# Design review: a nanobody against dTTP/UTP pyrophosphatase

The target is dTTP/UTP pyrophosphatase from Methanosarcinaceae.

Target sequence: MERIILASASPRRKELLKMLTGDRFQVFTSSYDEGTAQKSDPAELVTRNSLGKAREVARHFNDGVIISADTVVLCREEILGKPDNAAMAKGMLRKVSGQQVQAITGITVLDVSRNREITRHEITNLWIKQLSEEDVESYVNSGEPFGKAGAFAVQGKGALFVERIEGDFFNAVGLPLFRLGRMLKEMGIQL

Starting nanobody, numbered sequentially along the chain: QVQLVESGGGSVQAGGSLRLSCAASGQTSDIQAMGWFRQAPGKEREGVAALYKITGTTYYADSVKGRFTVSLDNAKNTVYLQMNSLKPEDTALYYCAAALIVPPRGINWKDFDYWGQGTQVTVSA

A model of the two together, with the target as the first chain:
Amino acid sequence: MERIILASASPRRKELLKMLTGDRFQVFTSSYDEGTAQKSDPAELVTRNSLGKAREVARHFNDGVIISADTVVLCREEILGKPDNAAMAKGMLRKVSGQQVQAITGITVLDVSRNREITRHEITNLWIKQLSEEDVESYVNSGEPFGKAGAFAVQGKGALFVERIEGDFFNAVGLPLFRLGRMLKEMGIQL
Amino acid sequence: QVQLVESGGGSVQAGGSLRLSCAASGQTSDIQAMGWFRQAPGKEREGVAALYKITGTTYYADSVKGRFTVSLDNAKNTVYLQMNSLKPEDTALYYCAAALIVPPRGINWKDFDYWGQGTQVTVSA
């Protein structure tokens, strides 16, 4: 059984990884300085960030399998990160209101002892209902938007806003489990 | 699947230059590194130059450092090998190759699993 290290502090990614491994992983948060350039290709941005996180964490270990991820939401060619405050959260929700958006995640698997890495990305399409101002205000007041790319969560109270999902649901939550499983198999890593 | 097609080979006198191209098609988003190998008559195939797609990091065999430059055009999914100051010992069949799994640091020429058919480079004295 390989020692697994999740290079993410995200509660959602921890819960998703538990579905595959149970509690048989440890968390080690990366200090990698992430890029958020608005003019970058979203897939290139998230793959670069996930790779940077995994490589930074790898320097602290002599063995183990590191899993990292980075997620953005793309709406009408604009990359939406995580809101810093309520005003930003409301602004992001108004942008995604009534739109098709994409959750785009870069994932890296790095095997320290075998000196091997693989990086992929995953895209999930989401259709957001038209939000009223009351929807926006009450949702931001709940606190759920904070820590979420695009200021919403598909699996929480924000589920009421998501009309349709096309693609990997777990990617929309924060970690594309099917693709991750494929990547682990390609690397010869057993869960 | 990944498919690779080389072009740009030919004959040149020593001291000359050639530029090789390799177009990748298929599942090109899965590629982690692209590179060039060569095989001279009666010798084993050897790594020449490689480029990691995400980071842009390059690696060269000692015999070609300073003379060859590998580069990538992401929009065309095309890797190039600029070969300057060519020597007769550079005469070989040059192969484009791709790797889907790579080391985080350094280069392992054995990681390349996808290959083109090769393009001949001949350097006369």

Every structure and binding outcome here is predicted, and none is measured.

## Trial 1: Binder Ser29

Consider aspartate in place of Ser29 in CDR1, which is predicted to improve binding over the starting design. Serine only grazes the target's His121, whereas aspartate packs against it, and that fuller contact may explain the gain. This variant becomes the reference.

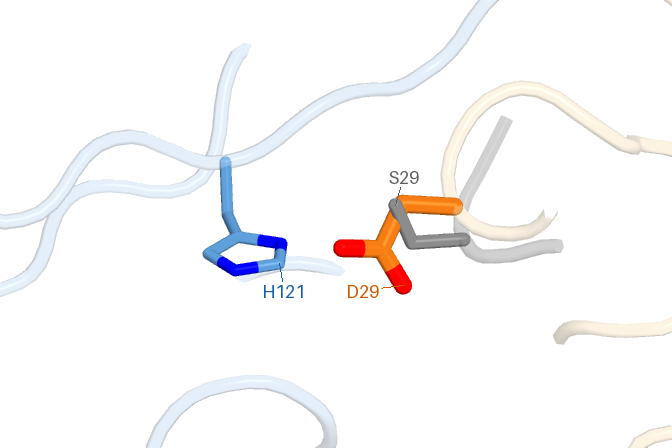
Aspartate in place of Ser29 beside His121, with the old side chain gray, the new one orange and target residues blue. Only one of the repeated predictions is pictured each time, with dashes for its possible hydrogen bonds; some don't hold up in repeat predictions, and the text doesn't count them.

## Trial 2: Binder Gln32

Leucine in place of Gln32 in CDR1 is instructive because it impairs predicted binding. Glutamine packs against the target's Ile118 and hydrogen-bonds to the backbone of Thr119. Leucine touches both but cannot make that bond, which packing apparently fails to replace. Gln32 stays.

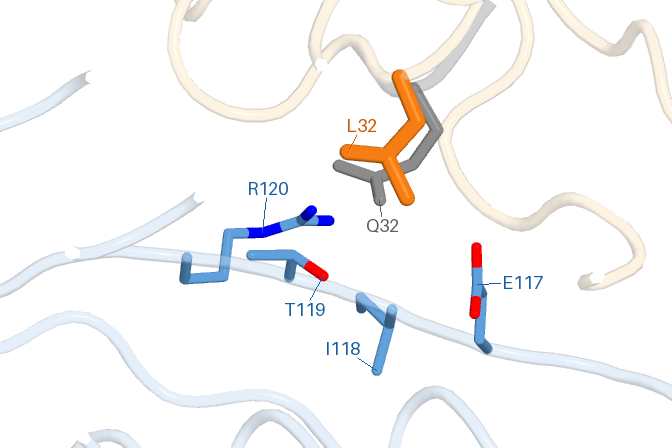
Leucine in place of Gln32, with target residues Glu117 to Arg120.

## Trial 3: Binder Val102

With leucine in place of Val102 in CDR3, interaction with the target is predicted to be strongly disfavoured. Valine makes a backbone-to-backbone hydrogen bond with Glu117, on a target strand, while the variant has no reliable pose. Valine's β-branched shape favours an extended backbone and may support this pairing, so it remains.

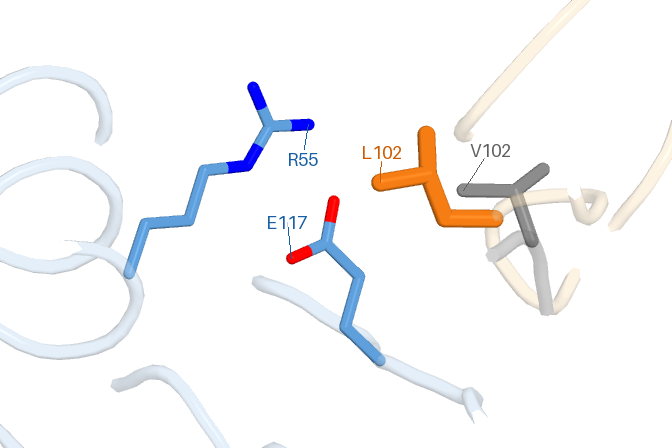
Leucine in place of Val102, laid onto the reference pose, with target Arg55 and Glu117.

## Trial 4: Binder Pro104

Versus the reference, a variant with leucine in place of Pro104 in CDR3 is predicted to bind about equally well. Proline packs against the target's Leu110, Asn115, Arg116 and Glu117. Leucine keeps the first two contacts, and the backbone hydrogen bond moves from Arg55 to Asn115. The ring seems dispensable, but the reference is unchanged.

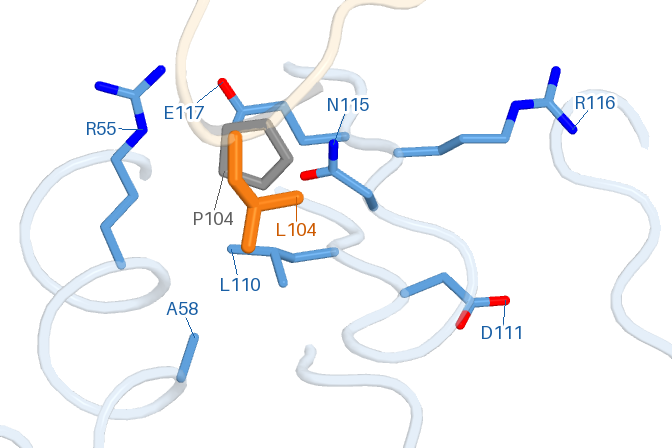
Leucine in place of Pro104, with target residues including Arg55, Leu110, Asn115 and Glu117.

## Trial 5: Binder Leu100 and Val102

Consider tryptophan in place of Leu100 with proline in place of Val102, a CDR3 pair that greatly worsens predicted binding. The slight contacts of Leu100 and the backbone bond from Val102 to the target's Glu117 give way to an uncertain pose. Proline lacks an amide hydrogen for strand pairing and tryptophan is bulky, but their effects cannot be separated. Neither is kept.

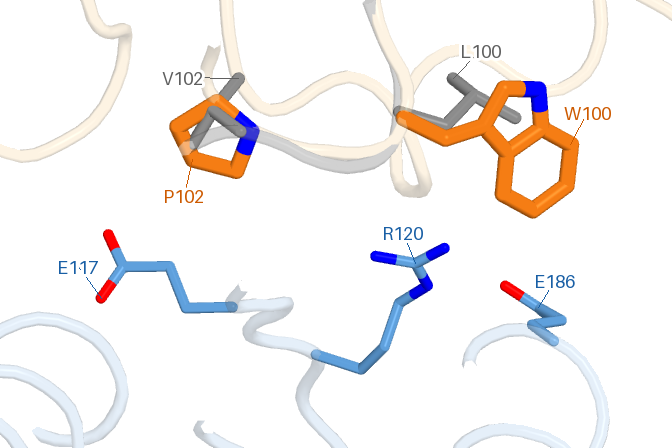
Tryptophan and proline in place of Leu100 and Val102, laid onto the reference pose, with target Glu117, Arg120 and Glu186.

## Trial 6: Binder Asp30

Glycine in place of Asp30 in CDR1 is instructive because it hardly moves predicted binding. The packing and salt bridge with the target's Arg120 disappear, leaving only a backbone hydrogen bond to it. This ion pair evidently adds little, though the reference retains Asp30.

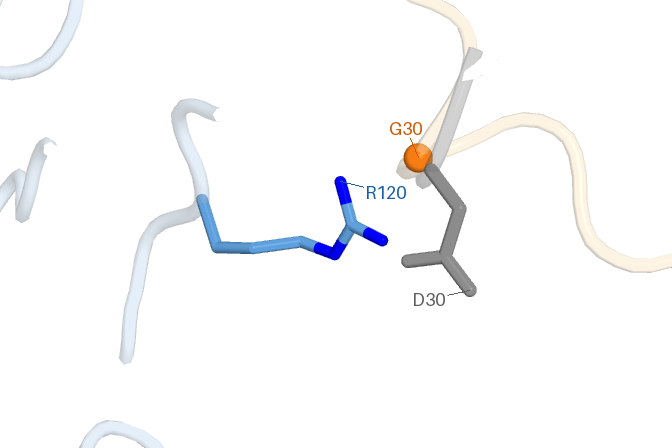
Glycine in place of Asp30, with target Arg120.

## Trial 7: Binder Ile54

With proline in place of Ile54 in CDR2, the modelled interaction is strongly disfavoured. Isoleucine packs against Thr47, Arg48 and Leu51 on a target helix and Thr119 on a strand. The variant finds no dependable pose, perhaps because proline cannot fill that space or distorts the loop. Ile54 stays.

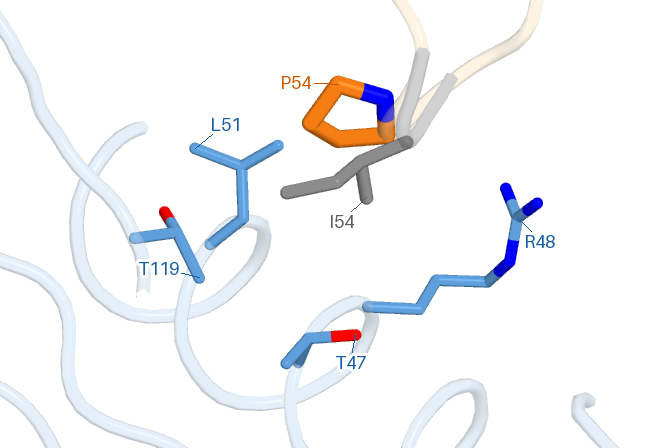
Proline in place of Ile54, laid onto the reference pose, with target Thr47, Arg48, Leu51 and Thr119.

## Trial 8: Binder Ile54

Versus the reference, glutamine in place of Ile54 gives a much weaker predicted binder and is not adopted. Isoleucine's four-way packing again gives way to an unreliable pose. Glutamine has reach but a polar tip, so this and proline together suggest the patch needs a sizeable hydrophobic side chain.

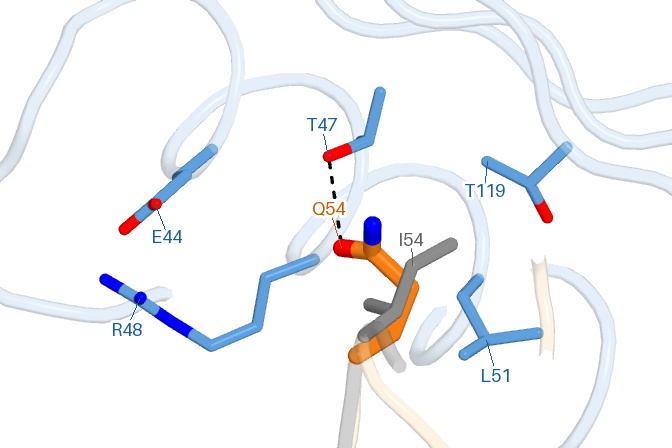
Glutamine in place of Ile54, with target Glu44, Thr47, Arg48, Leu51 and Thr119.

## Trial 9: Binder Leu100

Consider glutamine in place of Leu100, which is expected to worsen binding. Both side chains merely brush the target's Glu117, Ile118 and Arg120, so the contacts do not explain the loss. The reference keeps leucine.

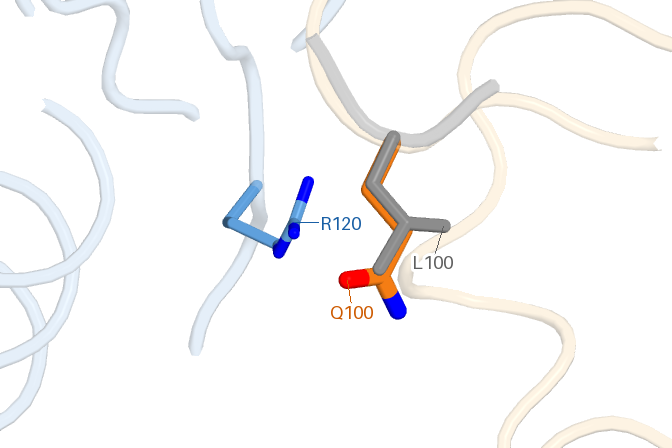
Glutamine in place of Leu100, with target Arg120.

## Trial 10: Binder Val102

Arginine in place of Val102 is instructive because it severely impairs predicted binding. Although the target's Glu117 offers an opposite charge, no credible pose replaces the one with valine's backbone bond. As with leucine, a longer side chain may fit poorly, here with possible repulsion from the target's Arg55. Valine remains.

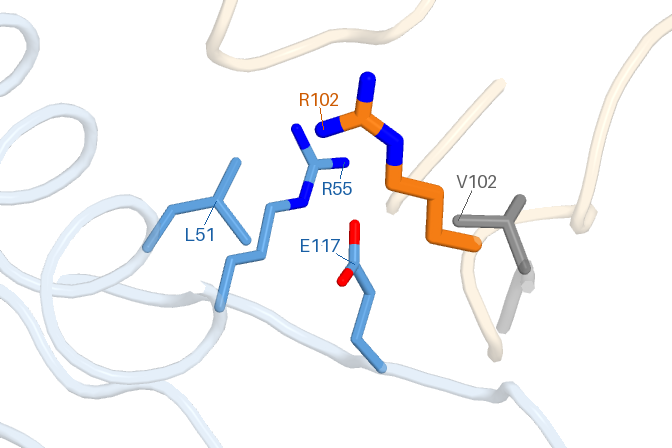
Arginine in place of Val102, with target Leu51, Arg55 and Glu117.

## Trial 11: Binder Pro104

With threonine in place of Pro104, the modelled interaction is favoured. Proline's broad packing and backbone bond to the target's Arg55 give way to packing on Arg55, a side-chain hydrogen bond to Glu117 and a backbone bond to Asn115. The binder's Arg105 also gains a backbone bond to Asn115. Threonine's hydroxyl and methyl seem to suit this partly polar surface, and the variant becomes the reference.

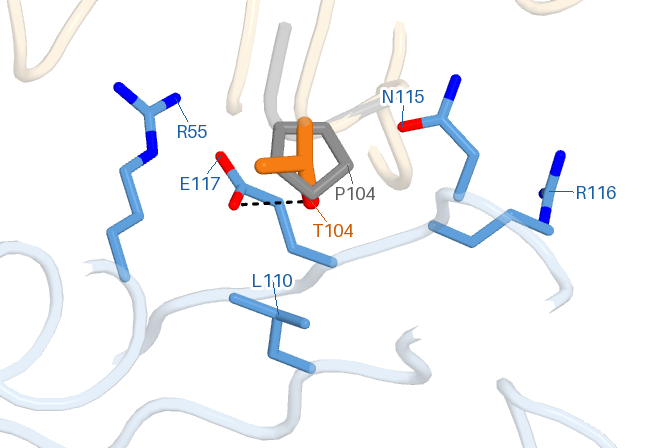
Threonine in place of Pro104, with target Arg55, Leu110 and Asn115 to Glu117.

## Trial 12: Binder Ile101

Versus the reference, valine in place of Ile101 in CDR3 gives a far weaker predicted binder. Isoleucine packs against the target's Arg116 and Met187, and valine keeps both while adding Ile118. The contacts do not account for the drop, though one less carbon could loosen the fit. Ile101 stays.

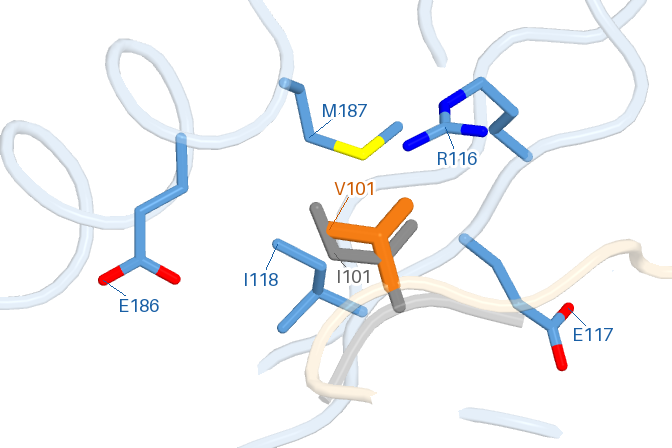
Valine in place of Ile101, with target Arg116 to Ile118, Glu186 and Met187.

## Trial 13: Binder Pro103

Consider serine in place of Pro103 in CDR3, which sharply worsens predicted binding. Proline only skims the target's Asn115 to Glu117, while serine hydrogen-bonds to Asn115. However, the binder's Thr104 shifts its contacts toward Leu110 and Asn115, losing its Arg55 packing and Glu117 bond. Proline probably positions its neighbour and is retained.

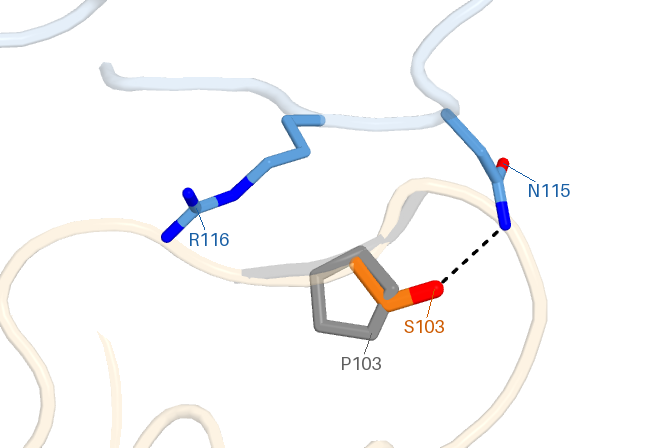
Serine in place of Pro103, with target Asn115 and Arg116.

## Trial 14: Binder Leu100

Phenylalanine in place of Leu100 is instructive because it leaves predicted binding about the same. Like leucine, the ring makes only glancing contact with the target's Ile118 and Arg120, so the extra hydrophobic bulk seems to find little use. The reference stands.

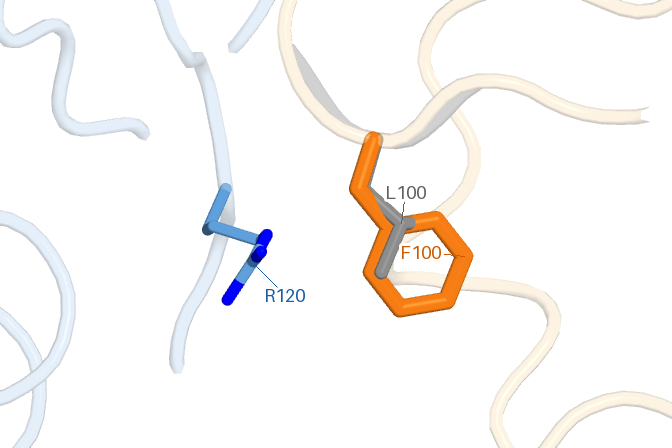
Phenylalanine in place of Leu100, with target Arg120.

## Trial 15: Binder Asp30 and Arg105

With threonine in place of Asp30 and serine in place of Arg105 in CDR3, the modelled interaction is disfavoured. Thr30 packs on the target's Arg120 and gains a backbone bond to it but loses the salt bridge, while Ser105 keeps the backbone bond to Asn115. The binder's Asp29 loses its packing on His121, and Thr104 trades its Arg55 packing and Glu117 bond for a backbone bond to Arg55.

Since glycine at position 30 gives up the salt bridge at little cost, these wider shifts may matter more. Neither replacement can be singled out, and neither is kept.

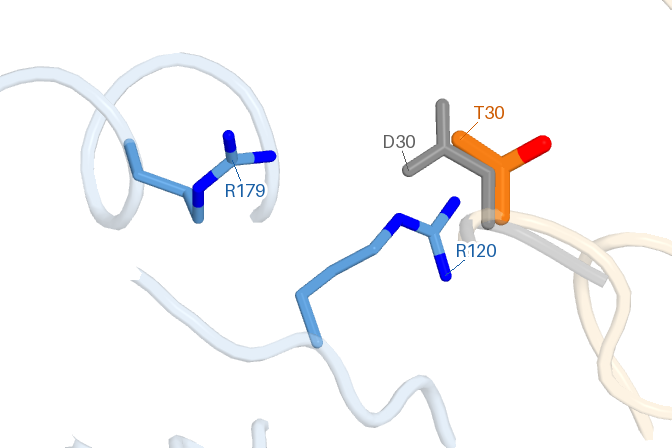
Threonine in place of Asp30, with target Arg120 and Arg179.

## Trial 16: Binder Leu100 and Arg105

Versus the reference, glutamate in place of Leu100 with tyrosine in place of Arg105 gives a stronger predicted binder. Where leucine makes only light contact, glutamate forms a salt bridge with the target's Arg120, despite lying near the like-charged Glu186. Tyrosine preserves the backbone bond to Asn115. The salt bridge is a plausible contributor, but neither replacement is tested alone. Both enter the reference.

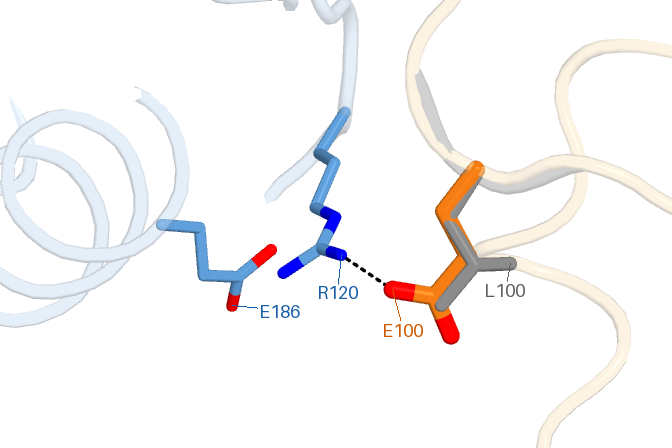
Glutamate in place of Leu100, with target Arg120 and Glu186.

## Trial 17: Binder Thr104

Consider serine in place of Thr104, which is predicted to weaken binding. Serine keeps the hydrogen bonds to the target's Asn115 and Glu117, but exchanges packing on Arg55 for a backbone bond to it. Threonine's methyl appears to matter alongside its hydroxyl, so Thr104 stays.

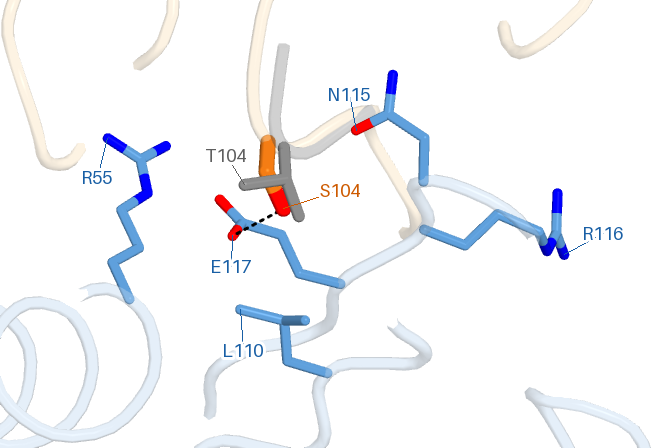
Serine in place of Thr104, with target Arg55, Leu110 and Asn115 to Glu117.

## Trial 18: Binder Pro103

Aspartate in place of Pro103 is instructive because it greatly impairs predicted binding. Proline only lightly touches the target's Arg55 and Asn115 to Glu117, yet the variant has no trustworthy pose. As with serine, losing the ring may undo the loop's shape. Proline remains.

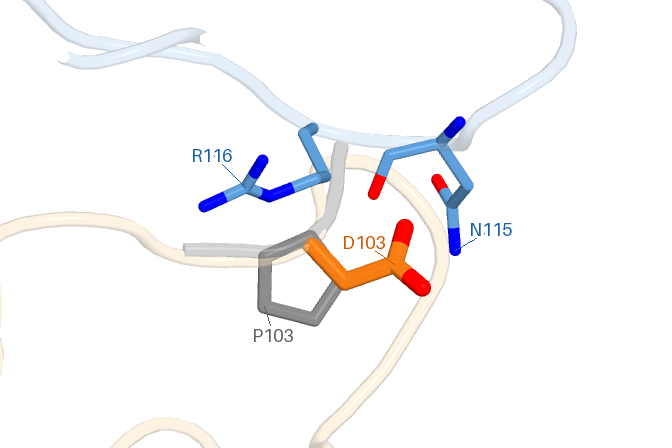
Aspartate in place of Pro103, laid onto the reference pose, with target Asn115 and Arg116.

## What the predictions favour

The best design comes from trial 16 and carries Asp29, Glu100, Thr104 and Tyr105. It is predicted to bind far better than the starting nanobody, with a confidently modelled interface.

Final sequence: QVQLVESGGGSVQAGGSLRLSCAASGQTDDIQAMGWFRQAPGKEREGVAALYKITGTTYYADSVKGRFTVSLDNAKNTVYLQMNSLKPEDTALYYCAAAEIVPTYGINWKDFDYWGQGTQVTVSA

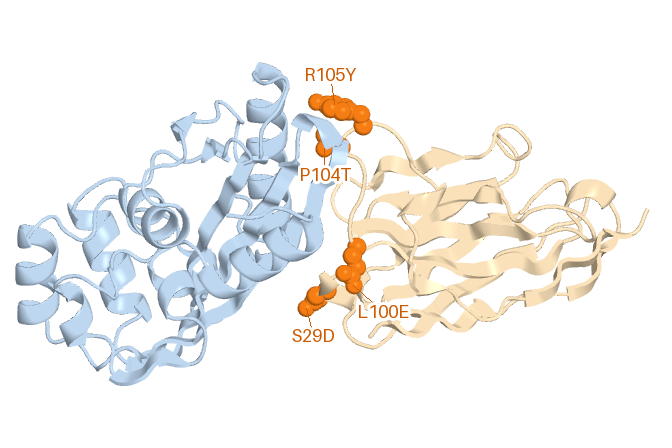
The final complex, with the target pale blue, the binder pale orange and side chains that differ from the start as orange spheres.

The predictions favour a binder that follows the target's strand from Asn115 to His121. In CDR3, that means Ile101 packed against the target's Arg116 and Met187, compact Val102 paired with the backbone of Glu117, and rigid Pro103. Position 104 does best with threonine, which both packs on the target's Arg55 and hydrogen-bonds to Glu117. Glu100, facing the target's Arg120, and Tyr105 are supported only as a pair.

In CDR2, the target's helical patch around Leu51 favours hydrophobic Ile54. In CDR1, the models prefer Gln32 for its bond to the target's Thr119 backbone and Asp29 against His121, while Asp30 can give way to glycine.

The changes to avoid are shortening Ile101, lengthening Val102, and replacing Pro103 or Ile54, all of which bring large predicted losses. Leucine at 32, glutamine at 100 and serine at 104 are also disfavoured, though less severely.